# Reading an antibody interface on a FeoA family protein

The surface this antibody covers on its target, a FeoA family protein, spans two short helices, a neighboring strand and a glycine-rich loop. It mixes positively charged side chains with hydrophobic patches and exposed backbone.

Target sequence: MRLVDIPSGKSVKIIDITGGMGMRNRLAAIGIYPGATIKVVKAPPGPMIIEAAGTRLALGKGMASRIEVEEE

Starting antibody Fv: VH: QVQLVQSGAEVKKPGSSVKVSCKASGYTSTTYADSWVRQAPGQGLEYLGIIIPIVDKPNYNEKFKGRVTITADKSTSTAYMELSSLRSEDTAVYYCAREDLLSLETGTFLKVWGQGTMVTVSS VL: DVVMTQSPLSLPVTLGQPASISCRSSQSLVRKDGNTELYWFQQRPGQSPRRLIYEVSNRDSGVPDRFSGSGSGTDFTLKISRVEAEDVGVYYCMQDTYLPPTFGQGTKLEIK

Here is the predicted structure of the unmutated complex.
């Protein structure tokens, strides 16, 4: 399932990210990588707010739709 | 709507260091990455590295690791690139470029560019 | 590092005629999901690079529709359907599929 579709308050495990190694490296630097657990603080509408590696981040829908996750 | 304004041209001697600044002005998203790219006179473009200011973690092209330091000051919306042990081959225009990670368009890498900073290394 | 090779390096073109710039990578840039991080930049004389095309074929906002990108695997093309005077400059392809990001050597487009 896609990160963009996960409701607020849920924690999810990242399975895969659609993109090249450059984009994956930039996302990994902020705690978004396969095997990481992230928490959805606020789901769309508007920017998605997540907590990754102890930091709250805002992601746009386009980026959030490229991140495959599974519920924990 | 975002503009990146870089520090002025510099003339340096071999063996010294240079620190170039890149300040964002206008509306700025909270999640972004700043990259540094250089262009020697009459030459192509070469990637140096990147920083994501919210987590303050730089990553470098291995070619420059050990000589380049990339930092950011979130309070002033300013990124910095310092290159040490300068040689004549380091004579180039140095650009900062920004990716907005909060974009509705995916793959926004290197979308916004600064005006460039000429660094001349000569004895 | 992935080597990006452009051809031609110099491209004199008559106003109103089409132009085509080739970019070849030293290894395949194809991903499983079909997304390929292949970009095109324009650098007008005395200016910073300007991104034209992202992910092979997507034009950035404000880029005229006479510019188009295509290709896959190792072979990519930037086309200009009708060259205008404002198109003079150097064009670079770039890949971000593999680290570090790498640029082609550039193609200088000029009006003859």
């Amino acid at each position: 399932m896609r990160l963009v579709d996960i409701p607020s308050g849920k924690s999810v495990k990242i399975i895969d990210i659609t993109g090249g190694m450059g984009m994956r490296n930039r996302l990994a630097a902020i705690g978004i990588y396969p095997g990481a657990t992230i928490k959805v603080v606020k789901a769309p509408p508007g920017p998605m707010i997540i907590e990754a590696a102890g930091t709250r981040l805002a992601l746009g829908k386009g980026m959030a739709s490229r991140i495959e996750v599974e519920e924990e | 709507q975002v503009q990146l304004v870089q520090s002025g041209a510099e003339v340096k001697k071999p063996g010294s260091s240079v620190k170039v600044s890149c300040k964002a002005s206008g509306y700025t998203s909270t999640t972004y990455a700043d990259s540094w790219v250089r262009q020697a006179p009459g030459q192509g473009l070469e990637y140096l590295g990147i920083i994501i200011p919210i987590v303050d973690k730089p990553n470098y092209n291995e070619k420059f690791k050990g000589r380049v330091t990339i930092t950011a000051d979130k309070s002033t919306s300013t990124a910095y690139m310092e290159l040490s042990s300068l040689r004549s081959e380091d004579t180039a225009v140095y650009y900062c470029a920004r990716e907005d990670l909060l974009s509705l368009e995916t793959g926004t890498f290197l979308k916004v560019w600064g005006q460039g900073t000429m660094v001349t290394v000569s004895s | 590092d992935v080597v990006m090779t452009q051809s031609p390096l110099s491209l004199p073109v008559t106003l109103g005629q089409p132009a085509s710039i080739s970019c070849r990578s030293s290894q395949s840039l194809v991903r499983k999901d079909g997304n390929t991080e292949l970009y095109w930049f324009q650098q007008r004389p005395g200016q910073s690079p300007r991104r034209l095309i992202y992910e092979v074929s997507n034009r950035d906002s404000g880029v005229p529709d006479r510019f188009s990108g295509s290709g896959s695997g190792t072979d990519f093309t930037l086309k200009i359907s009708r060259v205008e005077a404002e198109d003079v400059g150097v064009y670079y392809c770039m890949q971000d599929t593999y680290l570090p990001p790498t640029f082609g050597q550039g193609t200088k487009l000029e009006i003859k």

All structures and binding effects here are computed, and none has been measured in an experiment. Antibody residues are marked heavy or light and numbered sequentially along each chain; all other residues belong to the target. Each variant is compared with its parent, the best design up to that point.

## 1. Light R31Y

What happens when tyrosine replaces this arginine in CDR-L1?

Predicted affinity rises, and the variant becomes the parent. The arginine hydrogen-bonds to the backbone of target G19 but sits near the similarly charged R24. Tyrosine instead lies against G20, M21 and R24. Relief of charge repulsion is a plausible reason for the gain.

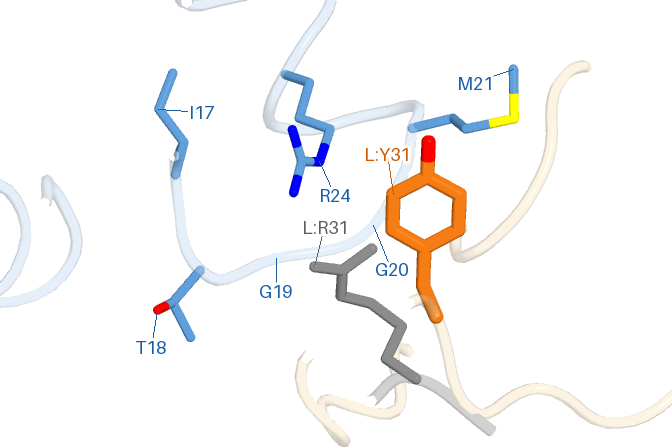
Light R31Y beside target G19, G20, M21 and R24, with the old side chain gray, the new one orange and target residues blue. Dashes in these pictures mark polar contacts in a single prediction; a bond that most other predictions lack is treated as absent in the text.

## 2. Heavy I52F

How does phenylalanine compare with isoleucine in CDR-H2?

It brings a large predicted gain and is kept. In the parent, isoleucine rests against target R26, whereas the ring reaches both R26 and I30. Other heavy-chain contacts form with T55, L59 and P47. The broader side chain probably covers this helix face more fully.

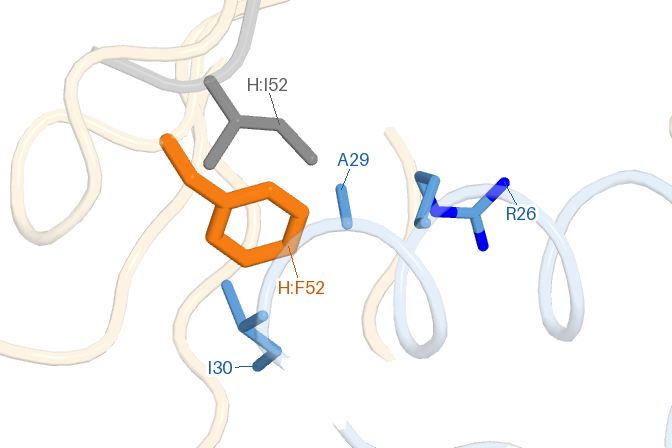
Heavy I52F with target R26, A29 and I30.

## 3. Heavy F52L

What if the same position carries leucine?

The modelled interaction gets weaker, so phenylalanine stays. Leucine only grazes target R26, A29 and I30. Since both aliphatic residues trail the ring, size and shape seem to matter beyond hydrophobicity alone.

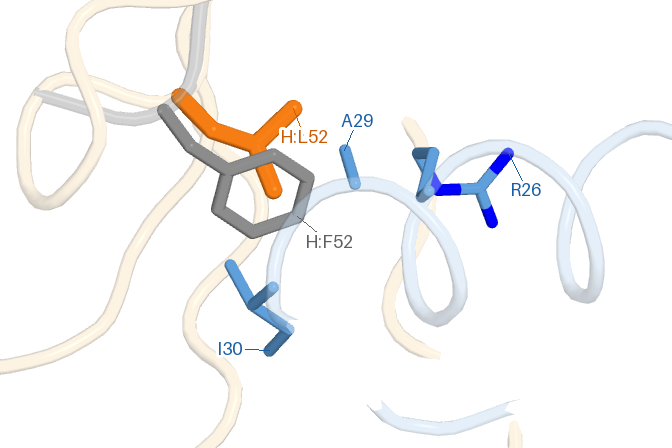
Heavy F52L with target R26, A29 and I30.

## 4. Heavy F109D

What follows from putting aspartate in place of this CDR-H3 phenylalanine?

Predicted affinity falls sharply, and the parent stands. Aspartate trades the ring's packing against target R26 for a salt bridge. That arginine already pairs with heavy E99 and light D96, so another acid may crowd negative charges together while removing a useful nonpolar surface.

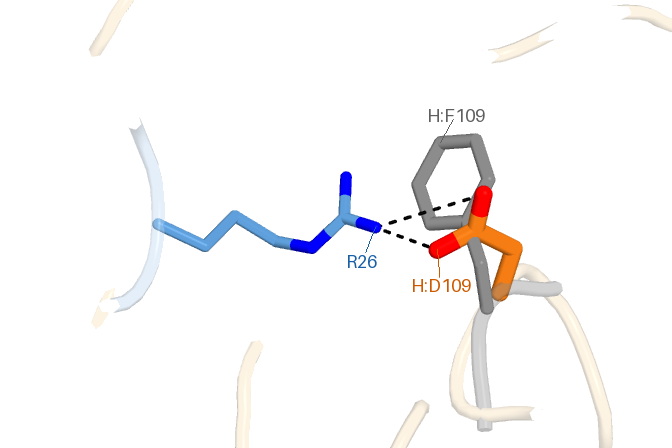
Heavy F109D beside target R26.

## 5. Heavy E99R

How does the complex respond to a charge reversal in CDR-H3?

The mutation is predicted to destabilize it severely and is dropped. Glutamate lies against target R26 and forms a salt bridge with it. Arginine would presumably turn attraction into repulsion, but the variant cannot be placed reliably on the target, so its contacts are unknown.

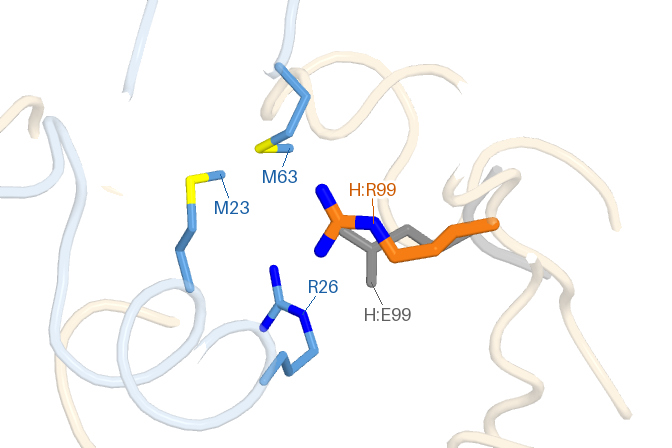
Heavy E99R laid onto the parent's pose, with target M23, R26 and M63.

## 6. Heavy S103N

What does exchanging serine for asparagine do in CDR-H3?

The modelled interface deteriorates, and serine remains. Serine skims target G60 through M63, while asparagine brushes A58. Some contacts form elsewhere, but heavy T31 loses its hydrogen bond to the A58 backbone, and heavy I54 and V55 lose contact with target L57 and I30, respectively. The larger residue may shift how the heavy chain sits.

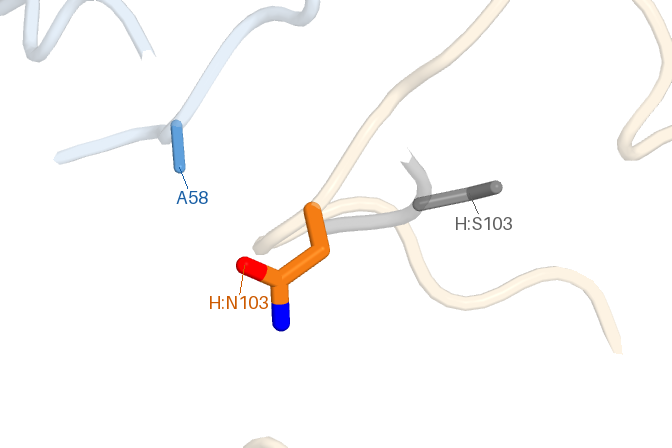
Heavy S103N near target A58, with the parent laid onto the new pose.

## 7. Heavy L102F and F109L

What happens when a leucine and a phenylalanine trade places in CDR-H3?

The result is a large predicted loss, and neither mutation is kept. Heavy L102 contacts target P47, A58 and L59, but its replacement retains only P47. At heavy 109, leucine hardly reaches target R26. Both sites lose packing, and their shares of the damage cannot be separated.

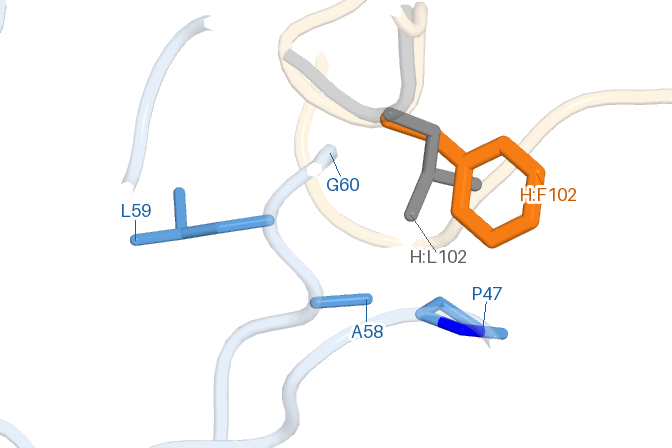
Heavy L102F with target P47, A58, L59 and G60.

## 8. Heavy N59D and light D33N

What comes of adding an acid to CDR-H2 while removing one from CDR-L1?

Predicted affinity is essentially unchanged, so the parent stays. Heavy D59 turns a faint contact with target N25 into a hydrogen bond. Light N33 replaces a salt bridge to target R24 with hydrogen bonds to the I17 and G19 backbone. The effects may cancel, or both may be small.

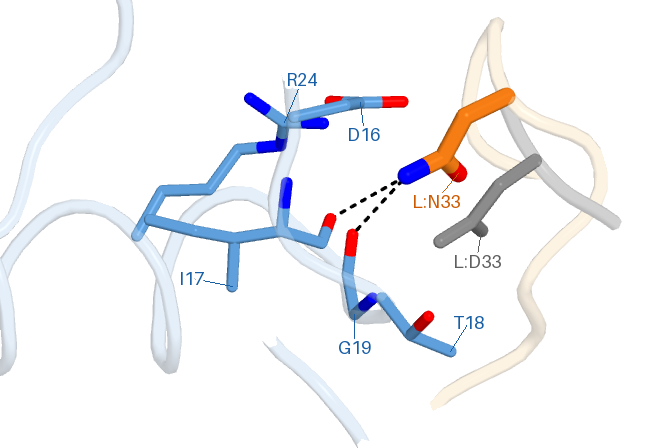
Light D33N with target I17, T18, G19 and R24.

## 9. Heavy V55I

How does one extra carbon affect this CDR-H2 position?

Predicted affinity falls, and valine is retained. Valine touches target I30, while isoleucine touches both A29 and I30. These contacts do not explain the loss, a reminder that more contact need not mean a better fit.

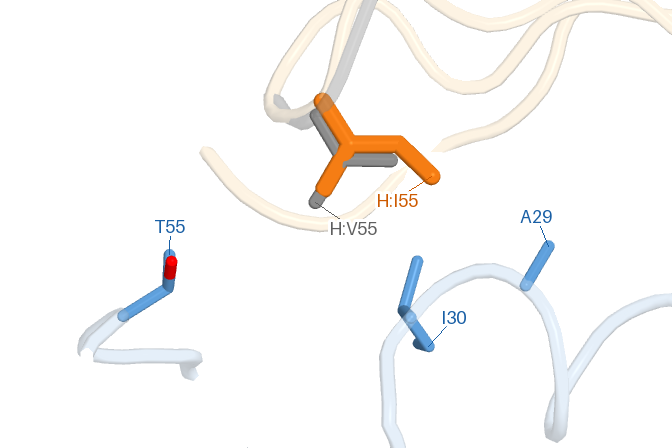
Heavy V55I with target A29, I30 and T55.

## 10. Heavy F109H

How does histidine fare in place of the CDR-H3 phenylalanine?

It gives a predicted loss, milder than aspartate's, and is set aside. Both rings lie against target R26, although heavy T106 now loses a backbone hydrogen bond to target R66. The smaller, more polar histidine may cover R26 less effectively.

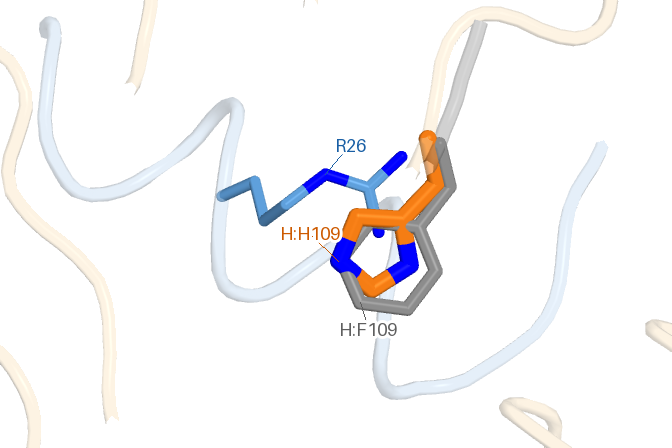
Heavy F109H beside target R26.

## 11. Heavy E105Y

What if tyrosine replaces this CDR-H3 glutamate?

The modelled interaction weakens, leaving the parent in place. Glutamate makes only glancing contact with target G62 and M63, and tyrosine only with G62. Heavy T106 again exchanges its hydrogen bond to target R66 for packing, but the direct contacts offer no clear cause.

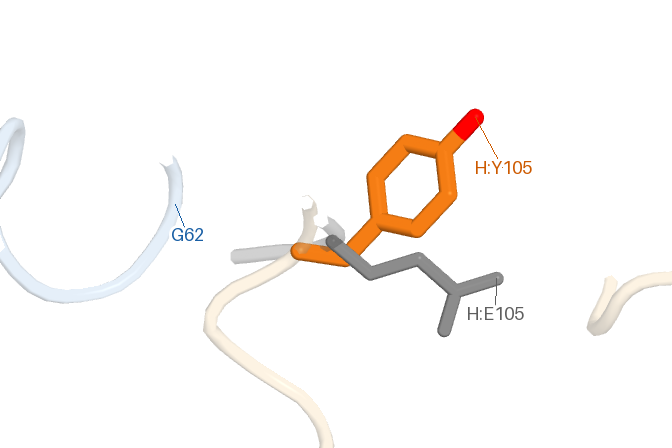
Heavy E105Y near target G62.

## 12. Heavy L104D

What is the effect of changing this CDR-H3 leucine to aspartate?

It is predicted to stabilize the complex, and the variant becomes the parent. Aspartate preserves leucine's backbone hydrogen bond with target G62 and adds a bond to the K61 backbone. These residues begin a helix, where exposed amide groups often suit a short acidic side chain, which may explain the gain.

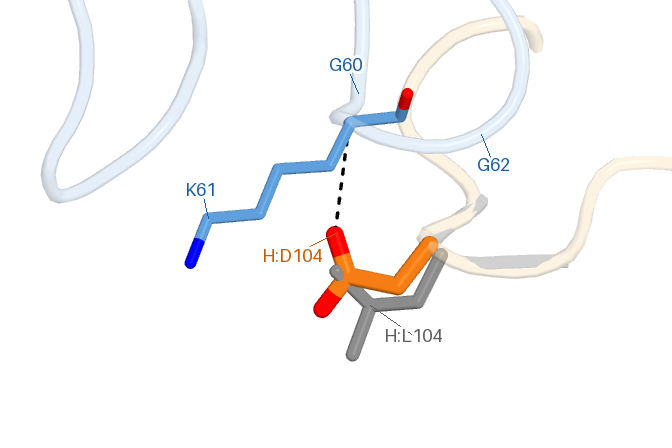
Heavy L104D with target G60, K61 and G62.

## 13. Heavy I50L and V55G

How do leucine and glycine behave together in CDR-H2?

Predicted affinity holds about level, and the pair is not adopted. Leucine meets target R26 as isoleucine does. Glycine gives up most of valine's contact with I30, while heavy N59 gains a hydrogen bond to the target N25 backbone. The valine contact appears dispensable, at least in this combination.

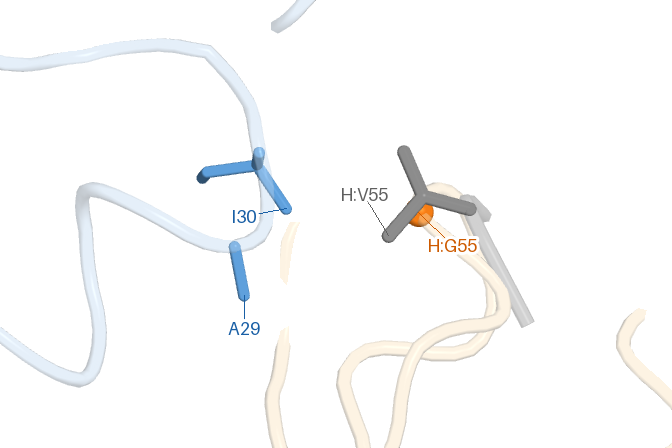
Heavy V55G with target A29 and I30.

## 14. Heavy L101V

What happens when this CDR-H3 leucine is shortened to valine?

The modelled interface deteriorates markedly, so the mutation is discarded. The backbone hydrogen bond with target G60 survives, but side-chain contact moves from L59 to M63. The shorter, beta-branched valine probably fills this hydrophobic space poorly.

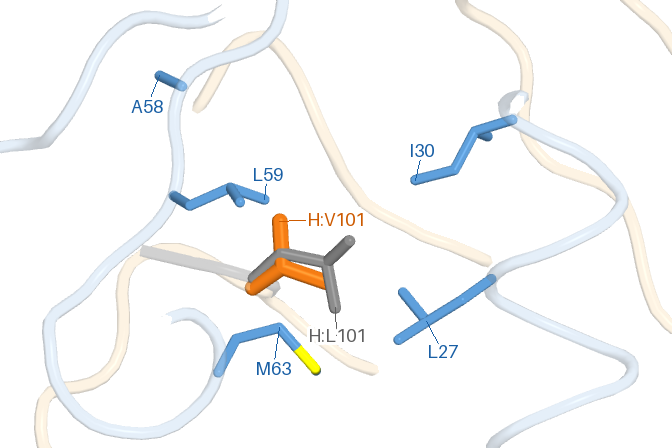
Heavy L101V with target L27, I30, L59 and M63.

## 15. Heavy L101F and L102A

What results from enlarging one CDR-H3 leucine and shrinking its neighbor?

The modelled interaction gets stronger, and both mutations carry forward. Heavy F101 exchanges contact with target L59 for L27, I30 and M63, keeping the G60 backbone bond. Heavy A102 still meets target P47 and A58. The ring may fill the space between the helices better, though neither mutation is tested alone.

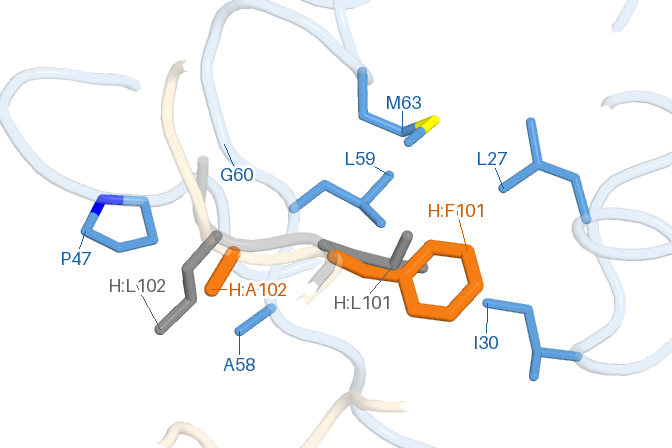
Heavy L101F and L102A with target L27, I30, P47, A58 and M63.

## 16. Light L99H

How does histidine compare with leucine in CDR-L3?

There is no clear predicted gain or loss, and leucine stays. Leucine rests against target M21 and N25, whereas histidine finds no consistent partner. Contacts also shift around CDR-L1, so either this packing contributes little or the rearrangement compensates.

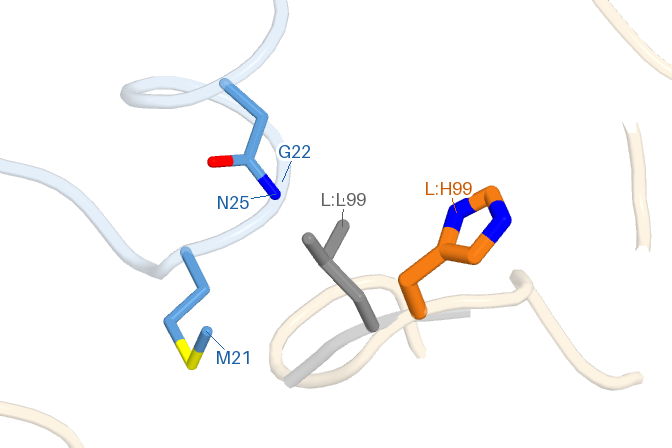
Light L99H with target M21, G22 and N25.

## 17. Light Y31S

What if the CDR-L1 tyrosine becomes serine?

Predicted affinity stays about the same, and the parent is retained. Serine gives up the ring's packing against target G20, M21 and R24 and merely brushes G19 and G20, while light D33 gains a salt bridge to target R24. This suggests that light R31Y helps mainly by removing a positive charge.

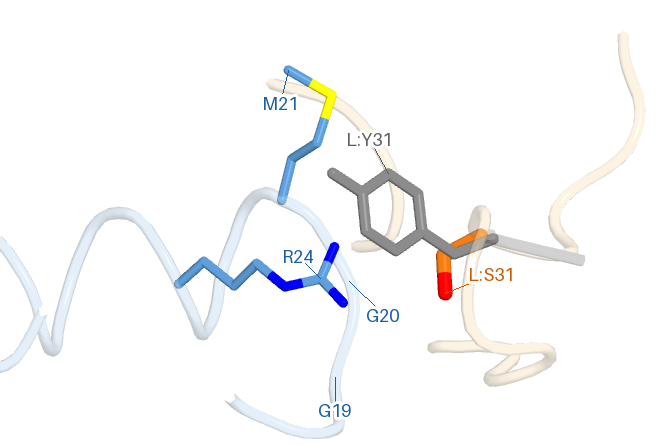
Light Y31S with target G19, G20, M21 and R24.

## What this target wants from a binder

The best design is variant 15, combining light R31Y with heavy I52F, L101F, L102A and L104D. Its predicted affinity is far above that of the starting antibody, and its interface is modelled with confidence.

Final sequences: VH: QVQLVQSGAEVKKPGSSVKVSCKASGYTSTTYADSWVRQAPGQGLEYLGIIFPIVDKPNYNEKFKGRVTITADKSTSTAYMELSSLRSEDTAVYYCAREDFASDETGTFLKVWGQGTMVTVSS VL: DVVMTQSPLSLPVTLGQPASISCRSSQSLVYKDGNTELYWFQQRPGQSPRRLIYEVSNRDSGVPDRFSGSGSGTDFTLKISRVEAEDVGVYYCMQDTYLPPTFGQGTKLEIK

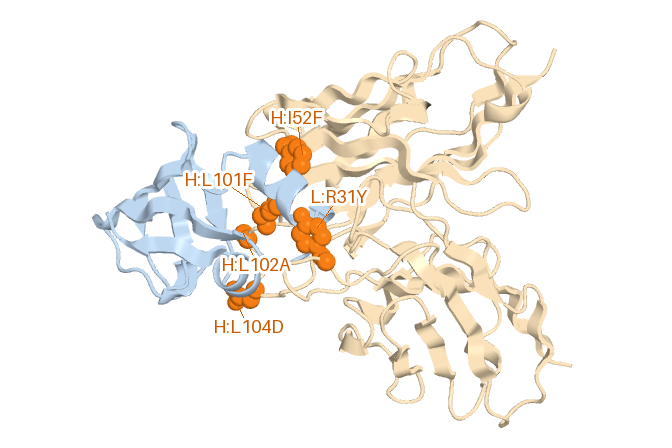
The whole final complex, with the target pale blue, the antibody pale orange and side chains that differ from the start as orange spheres.

The predictions favor surrounding target R26 with both acids and rings: heavy E99 and light D96 supply salt bridges, while heavy F52 and F109 supply packing. The hydrophobic patch of target L27, I30 and M63 suits a large nonpolar residue at heavy 101, with phenylalanine favored when paired with alanine at heavy 102.

Along the target backbone, heavy T31 bonds to A58, heavy F101 to G60, and the favored aspartate at heavy 104 to K61 and G62. Light E55 pairs with target R66, though no variant tests it. Near target R24, either neutral residue tried at light 31 serves.

The models argue against positive charge at heavy 99 or light 31, smaller or more polar replacements for heavy F52 and F109, and valine at heavy 101. They also disfavor the bulkier residues tried at heavy 55, 103 and 105.